# Side-chain changes in a nanobody against a putative TetR family regulator

The target was a putative TetR family transcriptional regulator from Actinomycetes.

Target sequence: MGSAERLIASMQELLWERGYSGTSPRAVQEMADVGQGSMYHHFQGKADLAVAAEHLMGRELQTQINERLSSGQTTVDKIAAFLTIDEHVLRGCRLGRLVQDTEVASNDELRAPIQTMFVWIQQNIASTLEDGRSNGEIRPDANIEALAATILAVRQGAYVLARAAQSEEPFRKAADGLIEMLTHGVCV

Starting nanobody, numbered sequentially along the chain: QVQLQESGGGLVQAGGSLRVSCAASGRLYRLYDIAWFRQAPGKEREFLAAMLSFDETEYGDSVRGRFTISRDYAKNSVDLQLDGLRPEDTAVYYCAAGLIGFFSEDPESFGYWGQGTQVTVSS

Every structure and binding outcome described here was computed, and none was measured.

## 1. Phenylalanine in place of Leu31

With phenylalanine in place of Leu31, in the binder's CDR1, predicted affinity was much higher than for the starting design. Leucine had rested against target Glu5 and Leu56. The ring kept those partners and also reached Ile8 and Ala9, suggesting that it filled a largely nonpolar patch more completely.

Elsewhere, binder Arg30 gained a salt bridge to target Glu60, while binder Ser53 and Tyr73 lost hydrogen bonds to target Arg59 and Gln62, respectively. This variant became the template, the design on which further changes were made.

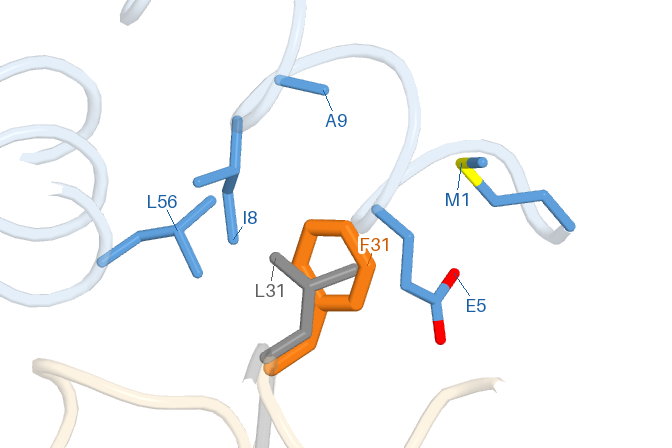
Phenylalanine (orange) in place of binder Leu31 (gray), with target Met1, Glu5, Ile8, Ala9 and Leu56 in blue. Only one of the repeated predictions is pictured each time, with dashes for its possible hydrogen bonds; the text counts only contacts that most of the models share.

## 2. Alanine in place of Gly101

Alanine in place of Gly101, in CDR3, scored above the template. Glycine had only grazed target Val51 and His55, whereas alanine sat against Ala52 and His55. The added methyl group probably filled a small gap beside the target helix, and it may also have made the loop less flexible. The change was carried forward.

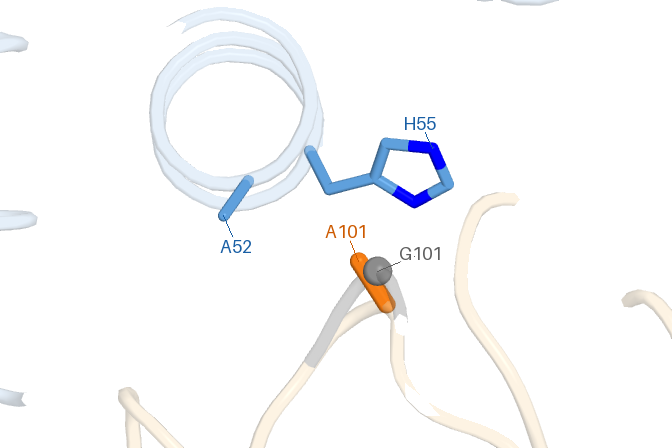
Alanine in place of binder Gly101, beside target Ala52 and His55.

## 3. Tyrosine in place of Leu99

Tyrosine in place of Leu99, also in CDR3, sent computed binding sharply down. Leucine had made hydrophobic contact with target Ala4 and Ile8. Tyrosine kept Ala4 but left Ile8, lying against Glu5 and hydrogen bonding to it instead. A hydrogen bond that must compete with water often gains little, and this one apparently did not repay the lost nonpolar fit. The template kept Leu99.

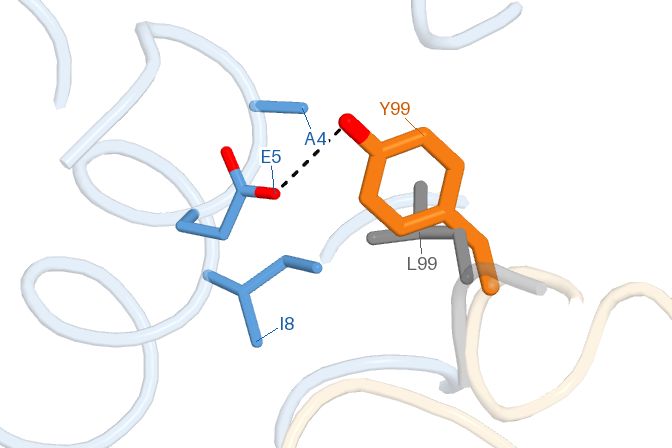
Tyrosine in place of binder Leu99, with target Ala4, Glu5 and Ile8.

## 4. Tryptophan in place of Ile100

The variant with tryptophan in place of Ile100, in CDR3, scored far below the template. Isoleucine had nestled against target His55, Leu56 and Arg59. With tryptophan, the nanobody could not be placed reliably on the target, so there were no new contacts to interpret. The indole may simply have been too large for the space against this helix, and Ile100 stayed.

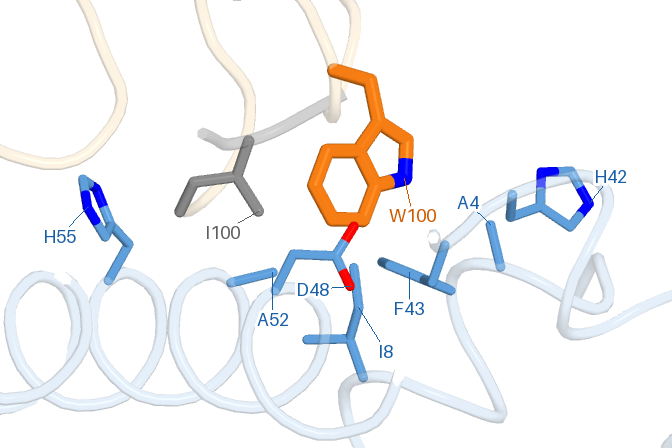
Tryptophan in place of binder Ile100, overlaid on the template's pose near target Ala4, Ile8, His42, Phe43, Asp48, Ala52 and His55.

## 5. Serine in place of Phe31

Serine in place of Phe31 was predicted to destabilize the complex severely. In the template, this CDR1 ring lay across target Met1, Glu5, Ile8, Ala9 and Leu56. The serine variant had no dependable binding arrangement. A short, polar side chain presumably left most of that surface uncovered, and the change was discarded.

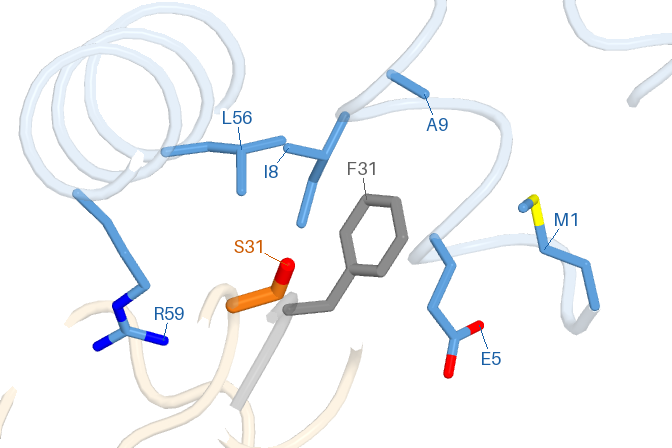
Serine in place of binder Phe31, superimposed on the template's pose with target Met1, Glu5, Ile8, Ala9, Leu56 and Arg59.

## 6. Leucine in place of Phe102

With leucine in place of Phe102, in CDR3, predicted affinity was much lower. The binder's ring had leaned on target Phe43, and without it the position of the nanobody became uncertain. Hydrophobic character alone was evidently not enough. Leucine may have lacked the reach or the flat face to meet that aromatic neighbour. The template was left as it was.

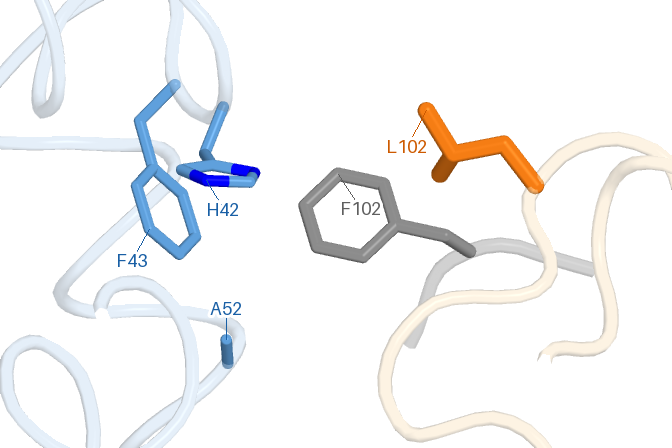
Leucine in place of binder Phe102, laid onto the template's pose beside target His42, Phe43 and Ala52.

## 7. Tyrosine in place of Ile100

Tyrosine in place of binder Ile100 scored far below the template. The ring touched target Ala52 and His55 but gave up isoleucine's contacts with Leu56 and Arg59. Other packing loosened too: binder Tyr32 lost its packing against target Glu5, binder Leu99 against target Ala4, and binder Ala101 against target Ala52.

Binder Ser53 regained its hydrogen bond to target Arg59, which did not compensate. As with tryptophan, a bulky ring seemed to disturb a closely fitted region, so isoleucine was retained.

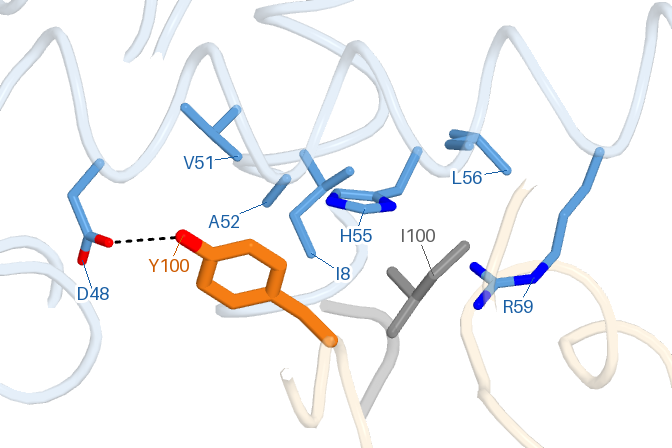
Tyrosine in place of binder Ile100, among target Ile8, Asp48, Val51, Ala52, His55, Leu56 and Arg59.

## 8. Tyrosine in place of Phe31

When tyrosine stood in place of binder Phe31, computed binding went down steeply. Phenylalanine's contacts with target Met1, Glu5, Ile8, Ala9 and Leu56 gave way to a complex too uncertain to read. The only chemical difference was a hydroxyl at the ring's tip, which may have clashed or been buried without a hydrogen-bond partner. Phe31 remained.

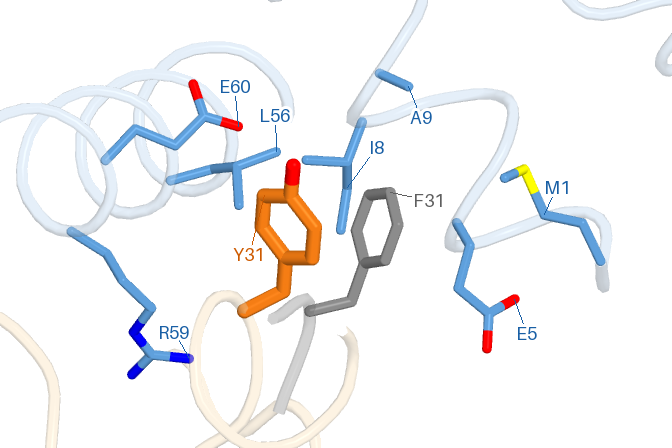
Tyrosine in place of binder Phe31, overlaid on the template's pose with target Met1, Glu5, Ile8, Ala9, Leu56, Arg59 and Glu60.

## 9. Leucine in place of Phe31

Leucine in place of binder Phe31 restored the starting residue, and predicted affinity was much lower. Leucine still met target Glu5 and Leu56 but no longer reached Met1, Ile8 or Ala9. The salt bridge from binder Arg30 to target Glu60 also disappeared. This mirrored the first variant and indicated that the ring still mattered with Ala101 present in the binder. The reversal was not kept.

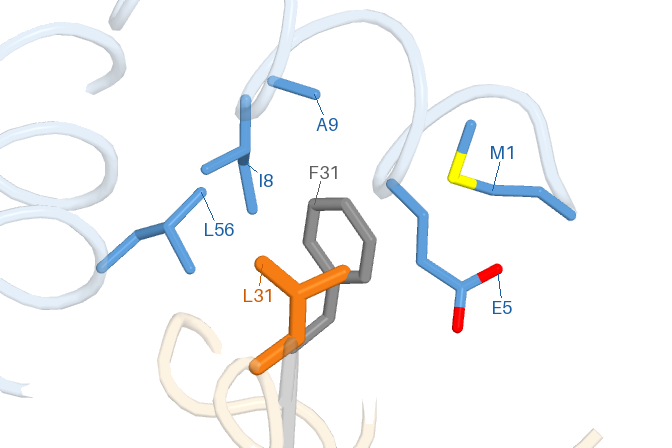
Leucine in place of binder Phe31, with target Met1, Glu5, Ile8, Ala9 and Leu56.

## 10. Leucine in place of Phe54

In CDR2, leucine in place of Phe54 was predicted to destabilize the complex greatly. Phenylalanine had bridged helical stretches of the target, touching His55 and Gly58 on one side and Pro113, Thr116 and Met117 on the other. Leucine made no consistent contact, the nanobody shifted, and binder Tyr32 lost its packing against target Glu5. The ring therefore looked like an anchor that helped orient the whole binder, and it stayed.

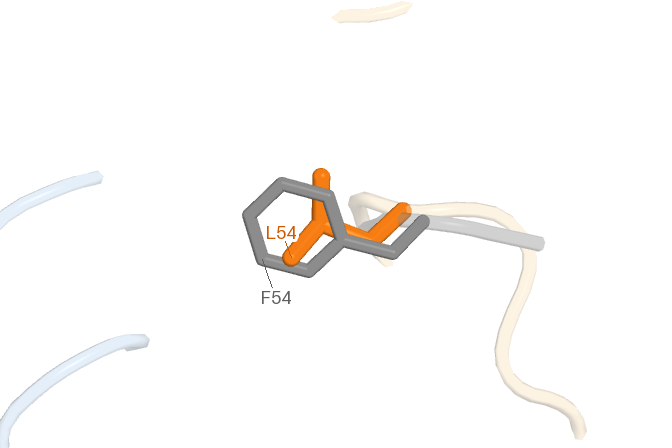
Leucine in place of binder Phe54, with the template binder laid onto the variant's pose and no target residue near enough to draw.

## 11. Threonine in place of Ile100

With threonine in place of binder Ile100, computed binding went far down. No trustworthy complex emerged to compare with isoleucine's fit against target His55, Leu56 and Arg59. Threonine shares isoleucine's branching but is smaller and polar. Taken with the tryptophan and tyrosine results, this suggested that the site needed both moderate size and a nonpolar surface. The template kept isoleucine.

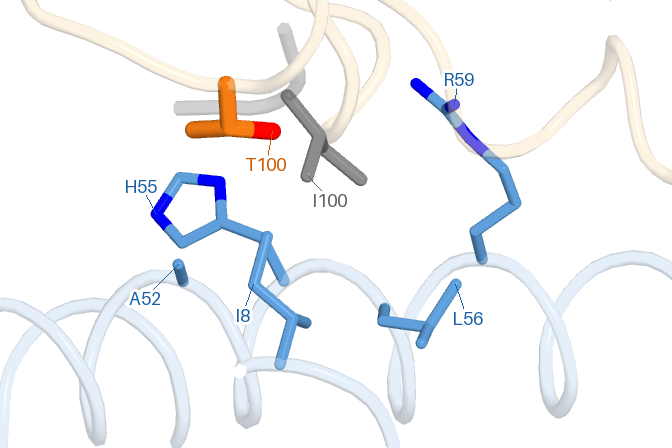
Threonine in place of binder Ile100, superimposed on the template's pose near target Ile8, Ala52, His55, Leu56 and Arg59.

## 12. Tryptophan in place of Phe54

Tryptophan in place of binder Phe54 scored far below the template. Phenylalanine had fitted between the target helices bearing His55 and Met117, but the tryptophan variant could not be positioned with confidence. Since leucine had also fared poorly, a likely reading was that this site suited a flat ring of limited size. Phe54 was retained.

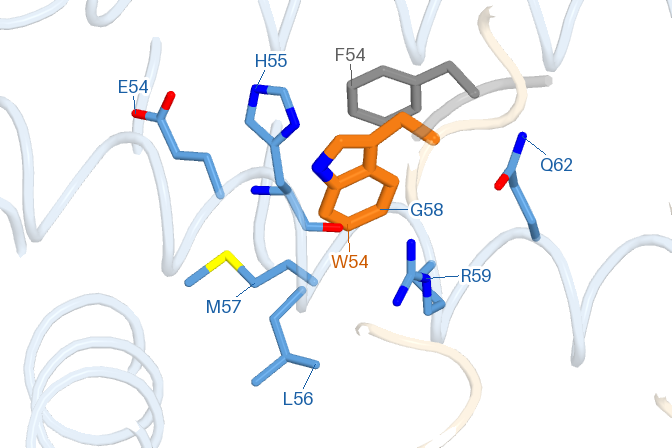
Tryptophan in place of binder Phe54, overlaid on the template's pose beside target Glu54 through Arg59 and Gln62.

## 13. Isoleucine in place of Asp55

For isoleucine in place of Asp55, in CDR2, predicted affinity was far lower. Aspartate had accepted a hydrogen bond from target Trp120, which an isoleucine side chain cannot do. The variant's binding mode was unresolved, so the cause remained open: it could have been the lost bond, or the effect of a branched residue on the loop next to binder Phe54. The change was dropped.

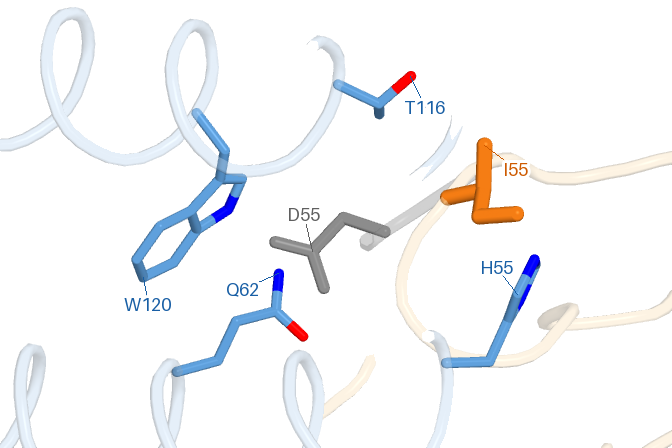
Isoleucine in place of binder Asp55, laid onto the template's pose with target His55, Gln62, Thr116 and Trp120.

## 14. Arginine in place of Phe102

Arginine in place of binder Phe102 was predicted to stabilize the complex. It preserved phenylalanine's packing against target Phe43 while adding a hydrogen bond to the backbone of His42 and a salt bridge to Asp48.

Arginine's long chain and flat guanidinium group can both lie against an aromatic ring. It plausibly supplied the reach that leucine had lacked, along with a charge suited to the nearby acid. This variant became the template, carrying Phe31, Ala101 and Arg102.

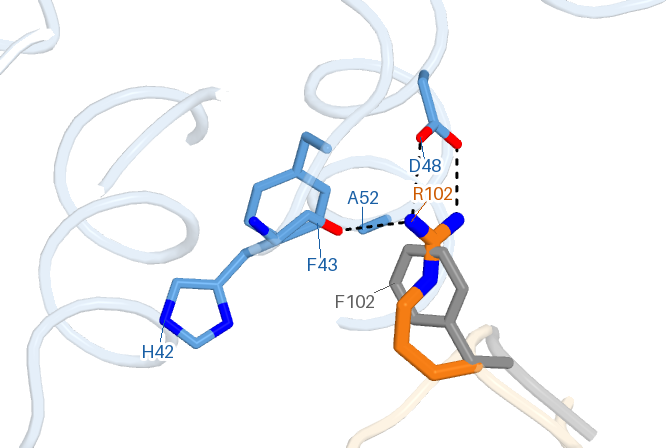
Arginine in place of binder Phe102, with target His42, Phe43, Asp48 and Ala52.

## 15. Phenylalanine in place of Tyr29

Phenylalanine in place of Tyr29, in CDR1, scored about level with the template. Either ring only brushed target Arg59, so the hydroxyl seemed to contribute little. Binder Arg27 gained a salt bridge to target Glu5, and binder Ser53 a hydrogen bond to target Arg59, but the contacts did not explain why these brought no clear benefit. Tyr29 stayed.

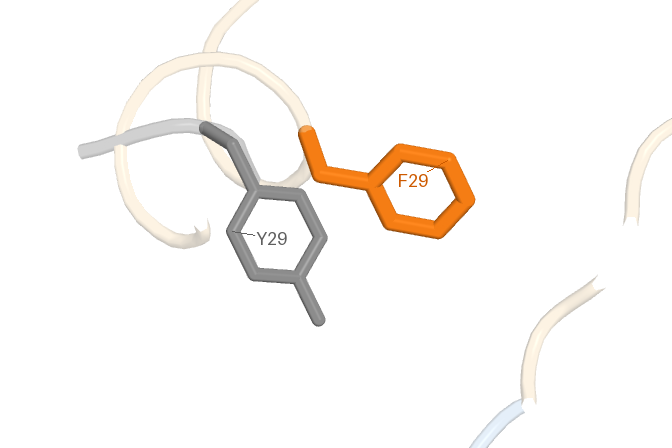
Phenylalanine in place of binder Tyr29, with no target residue close enough to show.

## 16. Asparagine in place of Ser53

With asparagine in place of Ser53, in CDR2, computed binding went down. Serine had touched target His55 and hydrogen bonded to it. Asparagine kept those interactions, added hydrogen bonds to the His55 backbone and to Arg59, and pressed against Arg59.

Next door, however, binder Phe54 lost contact with target His55 and Pro113. The larger side chain may have gained its polar contacts at the expense of that ring's fit. Serine was kept.

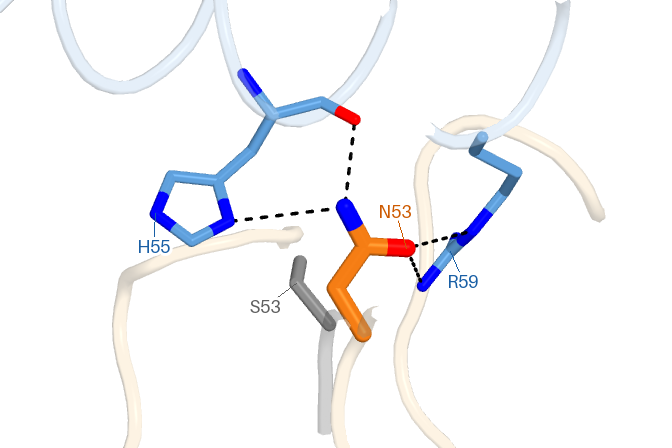
Asparagine in place of binder Ser53, beside target His55 and Arg59.

## 17. Isoleucine in place of Gly98

Isoleucine in place of Gly98, in CDR3, left predicted affinity essentially unchanged. Neither residue made lasting contact with the target. The loop apparently tolerated the extra bulk, but the added hydrophobic surface had no target partner. The change was not carried forward.

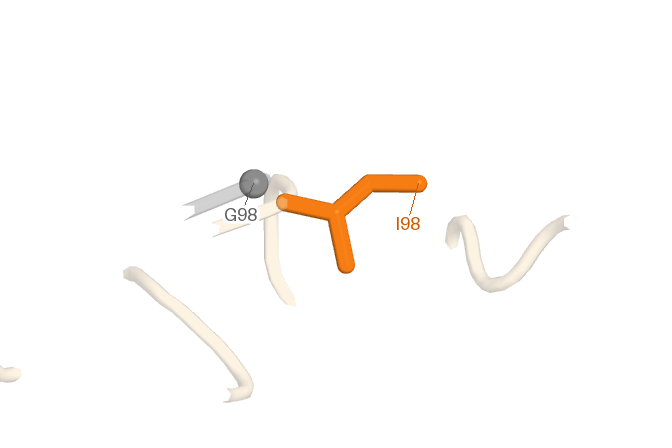
Isoleucine in place of binder Gly98, with no target residue near enough to draw.

## The final design and what the target wants

The best design was variant 14, with phenylalanine in place of Leu31, alanine in place of Gly101 and arginine in place of Phe102. It scored far above the starting nanobody, and its interface was predicted with confidence.

Final sequence: QVQLQESGGGLVQAGGSLRVSCAASGRLYRFYDIAWFRQAPGKEREFLAAMLSFDETEYGDSVRGRFTISRDYAKNSVDLQLDGLRPEDTAVYYCAAGLIARFSEDPESFGYWGQGTQVTVSS

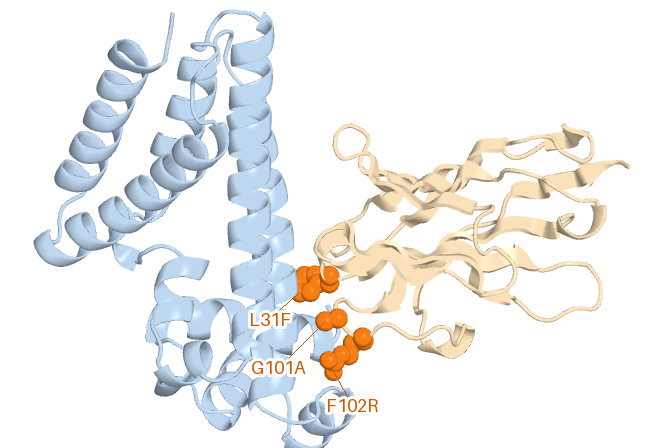
The whole final complex, with the target pale blue, the binder pale orange and the side chains that differ from the start as orange spheres.

The predictions favored a closely fitted nonpolar core. On the binder, that meant phenylalanine at position 31 for the patch around target Ile8 and Leu56, and phenylalanine at position 54 between target His55 and Met117. In CDR3 they favored aliphatic side chains: Leu99 against target Ala4 and Ile8, with Ile100 and the small Ala101 along the helix bearing target His55.

Around that core, they favored polar residues that left the packing intact. These included binder Arg102 facing target His42, Phe43 and Asp48, and the compact binder Ser53. Binder Asp55 was preferred to isoleucine, although its bond to target Trp120 was not among the final contacts. Binder Arg30, Tyr32 and Asp33 paired with target Glu60, Glu5 and Arg59, respectively, but were never varied.

The predictions argued against shrinking or enlarging the rings at binder positions 31 and 54, against aromatics at 99 or 100, and against threonine at 100 or leucine at 102. The changes at 29 and 98, which hardly engaged the target, made little difference. Extra hydrogen bonds were best avoided where they displaced existing packing.